Biochemist: Which surface does this nanobody cover on 2-amino-4-hydroxy-6-hydroxymethyldihydropteridine diphosphokinase, the folate pathway enzyme from Propionibacteriales?

The target sequence is: MSLPKDTAAPGIHVETLGAMRPLRTVVFSLGANLGDTLETLQGAVDQLRDTPNMIPVGISPVYLTEPVGKVDQPDFHNLVLVMESTLTARTLLERALAIEEAFGRERLEVNGPRTVDVDLIQVGPLTIDEPDLRIPHPRAHERAFVLVPWHDVEPGAVLEGHGPIADLIAGLDTSGVRPVGPEVTLS

The starting nanobody is: EVQLVESGGGLVQPGGSLRLSCAASGFTFSNYLMSWVRQAPGKGLEWIGRIYIFGEIFYNPSLESLVTISRDNSKNTLYLQMNSLRAEDTATYYCARGPLQESGLGDLEGYWGQGTTVTVSS

Structural biologist: It covers the target's strand from I55 to I59, nearby E84, the stretch from D152 to P155, and parts of both chain ends. The structures and the binding changes all come from a model's assessment of each variant, and none is measured. Numbering runs sequentially along each chain, without an antibody scheme. Each candidate is compared with the parent, the best design so far.

Biochemist: What does Y52N do in the binder's CDR2?

Structural biologist: Y52 lies against the target's I55 and E84 and hydrogen bonds to E84. Asparagine is predicted to impair binding severely. The candidate has no reliable placement on the target, but such a short side chain probably cannot replace the ring's packing or reach E84.

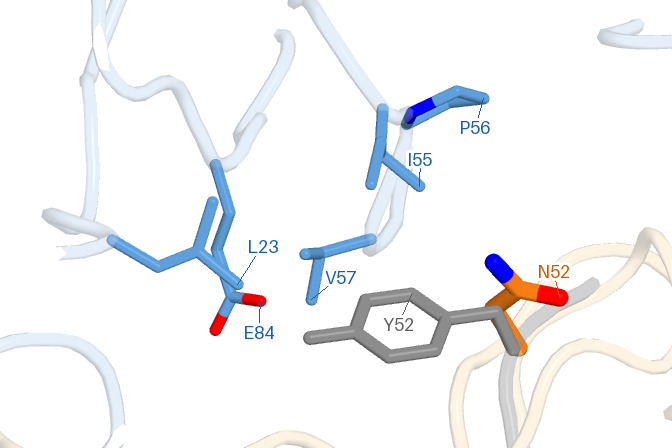
Y52N is shown near target I55 and E84, with the old side chain gray, the new one orange and target residues blue. These views use one predicted model apiece and draw its polar contacts as dashes; a bond that most other predictions lack is treated as absent in the text.

Biochemist: And E102K, in CDR3?

Structural biologist: E102 rests against S2 and K5 in the target's N-terminal tail. The charge reversal is predicted to impair binding greatly, so the parent stays. Its contacts are uncertain, though repulsion between the new lysine and the target's K5 is plausible.

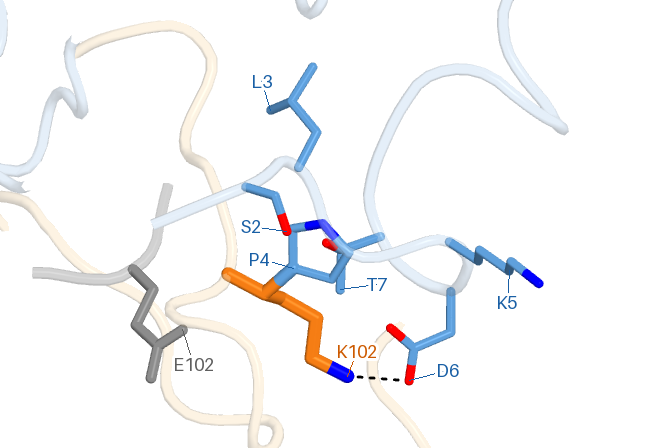
E102K is shown beside target residues S2 through T7.

Biochemist: What about Y52F?

Structural biologist: This keeps the ring that meets the target's I55 and E84 and removes the hydroxyl. It is predicted to impair binding, though less than asparagine does. No dependable pose emerges, but the comparison suggests that both the ring and the hydrogen bond to E84 contribute.

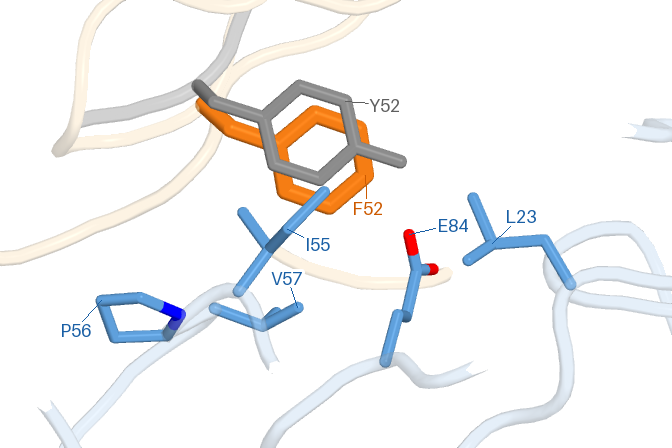
Y52F is shown with target I55, P56, V57 and E84.

Biochemist: How does E102Y fare?

Structural biologist: It again replaces the glutamate beside the target's S2 and K5. Tyrosine is predicted to improve binding greatly, and this candidate becomes the parent. The binder shifts, and Y102 lies against the target's A8. An uncharged ring may suit that alanine-rich part of the tail better than either glutamate or lysine, although the gain could also come from the repositioning as a whole.

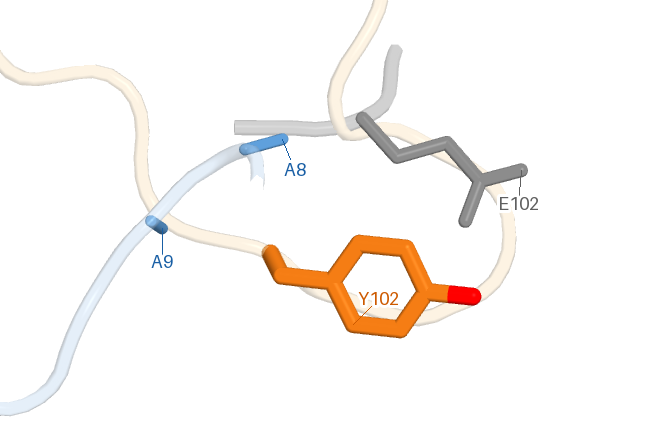
E102Y is shown with target A8 and A9.

Biochemist: With Y102 carried forward, what does Y52R do?

Structural biologist: It removes the tyrosine that meets the target's I55 and E84. Arginine is predicted to impair binding sharply, and its position cannot be trusted. It could in principle pair with E84, but the binder's R50 already does, so a second positive charge may crowd the site while giving up aromatic packing.

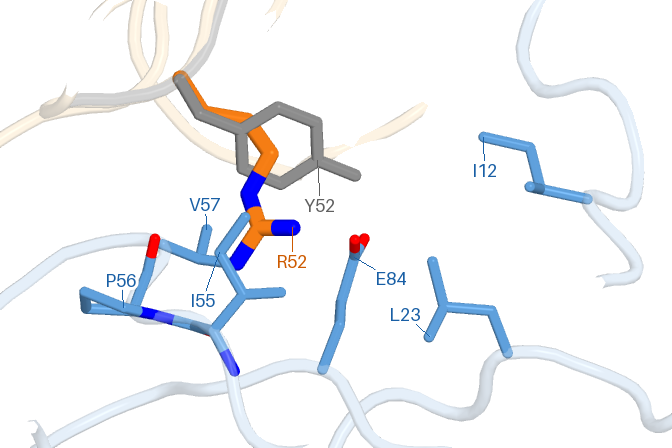
Y52R is shown among target I12, L23, I55 and E84.

Biochemist: What happens with R50K?

Structural biologist: In CDR2, R50 forms that salt bridge and also leans on the target's I12. Lysine is predicted to impair binding heavily despite keeping the charge. Without a credible pose, I can only infer that arginine's reach and broad hydrogen-bonding group matter for engaging E84.

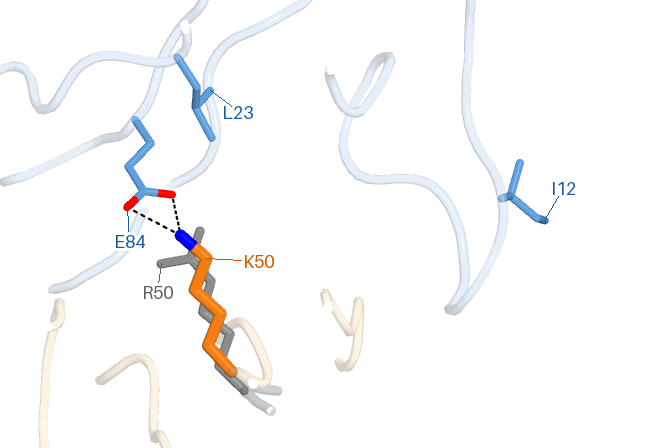
R50K is shown with target I12, L23 and E84.

Biochemist: And Y111L, at the end of CDR3?

Structural biologist: Y111 sits against the target's P155. This substitution is predicted to impair binding greatly, leaving the arrangement of the complex unclear. Aromatic faces often stack well on proline rings, and branched leucine probably cannot reproduce that fit.

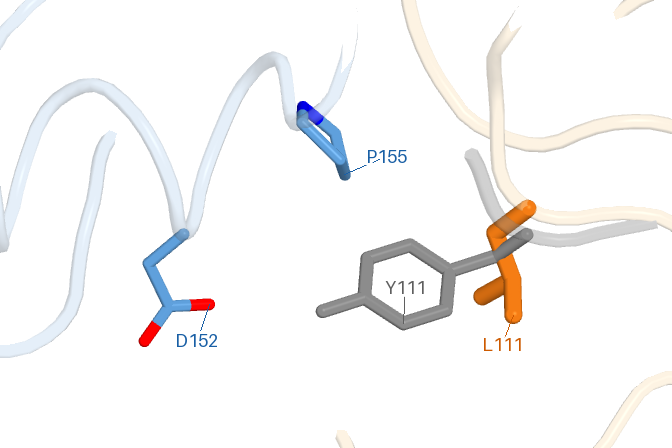
Y111L is shown beside target D152 and P155.

Biochemist: What does F54L do in CDR2?

Structural biologist: F54 touches the target's R49, P56 and S187. Leucine is predicted to impair binding, so phenylalanine stays. L54 keeps only P56, and the binder moves. Its Y32 gains a hydrogen bond to target D152, while its R50 and Y52 pick up target A9 and V57, respectively. However, binder T28 and N31 lose hydrogen bonds to target E183 and the V184 backbone, and Y32 leaves target G58. The larger ring may help hold the binder against the target's C-terminal segment.

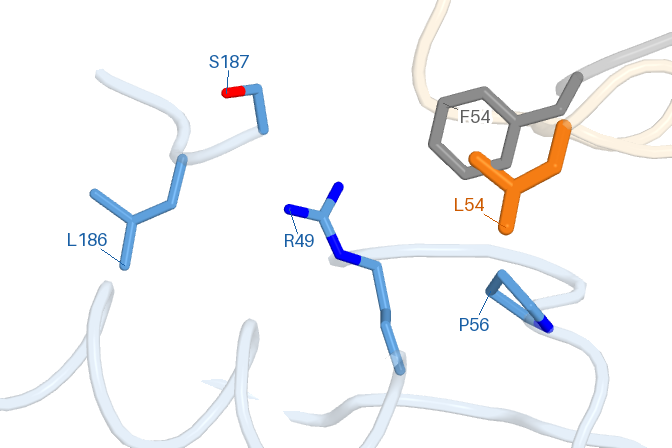
F54L is shown with target R49, P56, L186 and S187.

Biochemist: What about N31Q, in CDR1?

Structural biologist: N31 nestles against the target's I59, shares a main-chain hydrogen bond with it, and also bonds to the backbone of target V184 and L186. Glutamine is predicted to impair binding severely. Its contacts cannot be assigned, but the extra methylene probably pushes the amide out of position for those backbone groups.

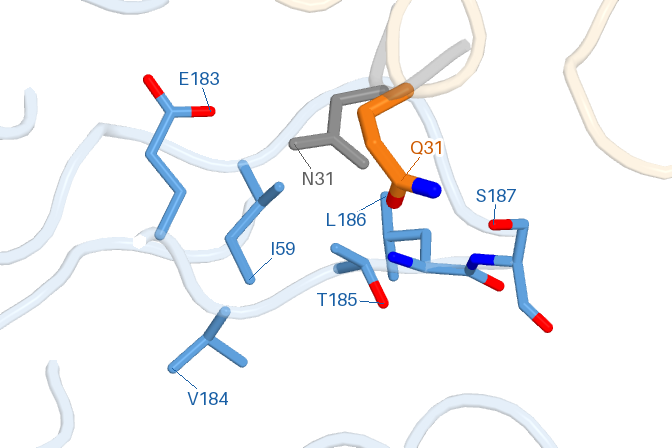
N31Q is shown with target I59 and E183 through S187.

Biochemist: And N31S?

Structural biologist: That puts a small hydroxyl side chain where asparagine links the target's I59, V184 and L186. It too is predicted to impair binding greatly, with no trustworthy pose. Serine may be too short to bridge the same groups, so the site seems sensitive to length in both directions.

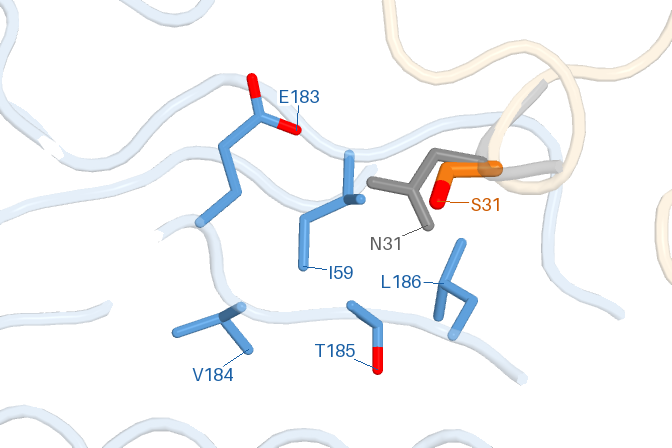
N31S is shown near target I59, V184 and L186.

Biochemist: How does G110Y turn out?

Structural biologist: G110, in CDR3, only grazes the target's P155. Tyrosine there is predicted to impair binding sharply. The model cannot place this candidate reliably. There may be no room for a ring, or the loop may need a backbone shape that glycine adopts more easily.

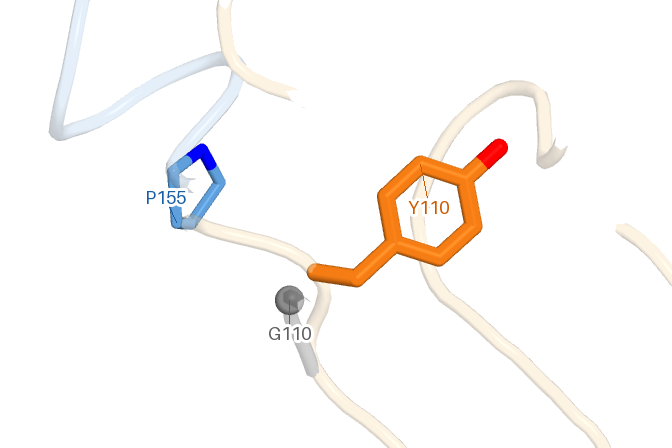
G110Y is shown beside target P155.

Biochemist: What does L33F do in CDR1?

Structural biologist: L33 presses against the target's V57, and their backbones share a hydrogen bond. Phenylalanine is predicted to impair binding by a wide margin. The resulting geometry is uncertain, but a bulkier side chain could force the two backbones apart.

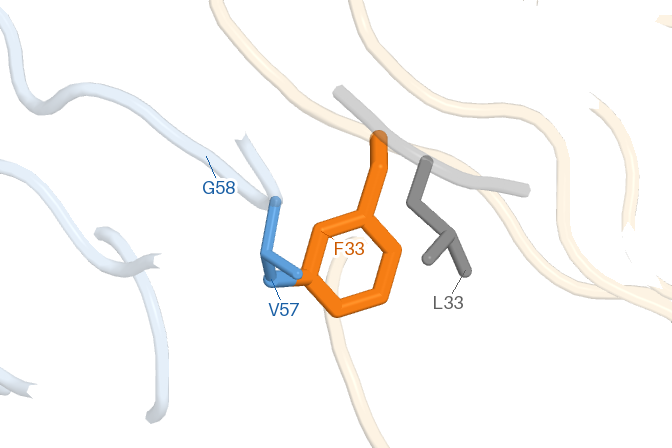
L33F is shown with target V57 and G58.

Biochemist: And L100D, in CDR3?

Structural biologist: L100 makes only glancing contact with the target's A8 and A9. Aspartate is predicted to impair binding heavily, and no convincing pose results. Those light contacts do not explain so large an effect. Perhaps leucine supports the loop, or a charge is costly to bury here.

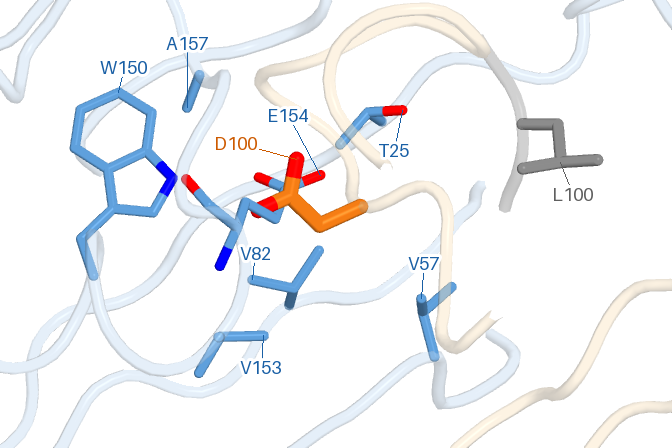
L100D is shown with target residues including V57, W150, V153 and E154.

Biochemist: What happens with E109G?

Structural biologist: E109, also in CDR3, lies against the target's G156. Glycine is predicted to improve binding, and this candidate becomes the parent. G109 has no consistent contact with the target, but the binder's Y102 now meets G156. Removing the side chain may make room for that ring, loosen the loop, or reduce repulsion from the target's acidic D152 and E154.

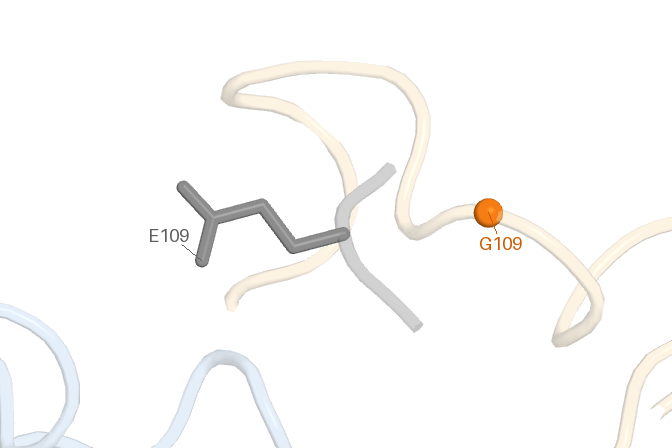
E109G is shown with no target residue close enough to be drawn.

Biochemist: On that parent, what does N31D do?

Structural biologist: N31 still touches the target's I59 and bonds to the backbone of V184 and L186. Aspartate is predicted to impair binding severely, so it is not kept. Its placement is unresolved, but it matches asparagine in size while adding a charge and losing a hydrogen-bond donor. Together with glutamine and serine, this suggests a need for a neutral amide of just this length.

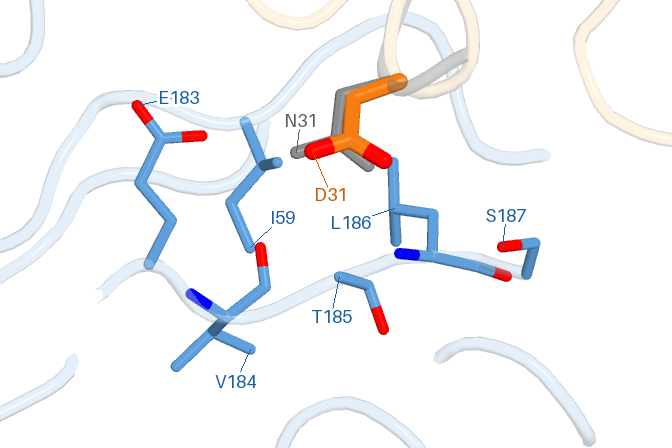
N31D is shown with target I59, E183, V184 and L186.

Biochemist: Which design comes out best overall?

Structural biologist: The one carrying E102Y+E109G, a pair predicted to improve binding greatly over the start. Its modelled interface is moderately confident, with Y102 lying against the target's G156 and A157.

Its sequence is: EVQLVESGGGLVQPGGSLRLSCAASGFTFSNYLMSWVRQAPGKGLEWIGRIYIFGEIFYNPSLESLVTISRDNSKNTLYLQMNSLRAEDTATYYCARGPLQYSGLGDLGGYWGQGTTVTVSS

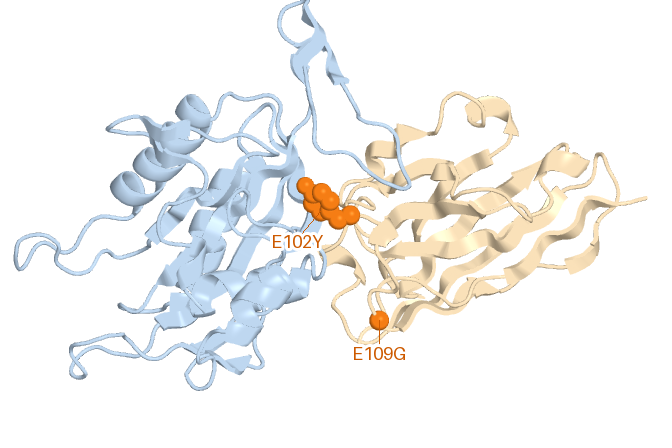
The whole complex is shown with the target pale blue, the binder pale orange and the E102Y+E109G positions as orange spheres.

Biochemist: So what does this target want from a binder?

Structural biologist: The predictions favor a close fit along the target's I55 to I59 strand. In CDR1, that means asparagine at 31 to bond with the target's C-terminal backbone, and leucine at 33 against V57. In CDR2, they favor arginine at 50 and tyrosine at 52 around the target's E84, with phenylalanine at 54 over P56. In CDR3, they favor tyrosines at 102 and 111 against the target's P155 to A157 loop, along with leucine at 100 and glycines at 109 and 110. The binder's Y32, R97 and Q101 also form modelled hydrogen bonds, but no substitution tests them.

The predictions argue against trading the contacting rings for leucine, adding bulk at 33 or 110, and placing a charge like those tried at 31, 52, 100 or 102. Even conservative substitutions at 31, 50 and 52 are predicted to impair binding, so reach and hydrogen-bond geometry appear to matter as much as chemical class.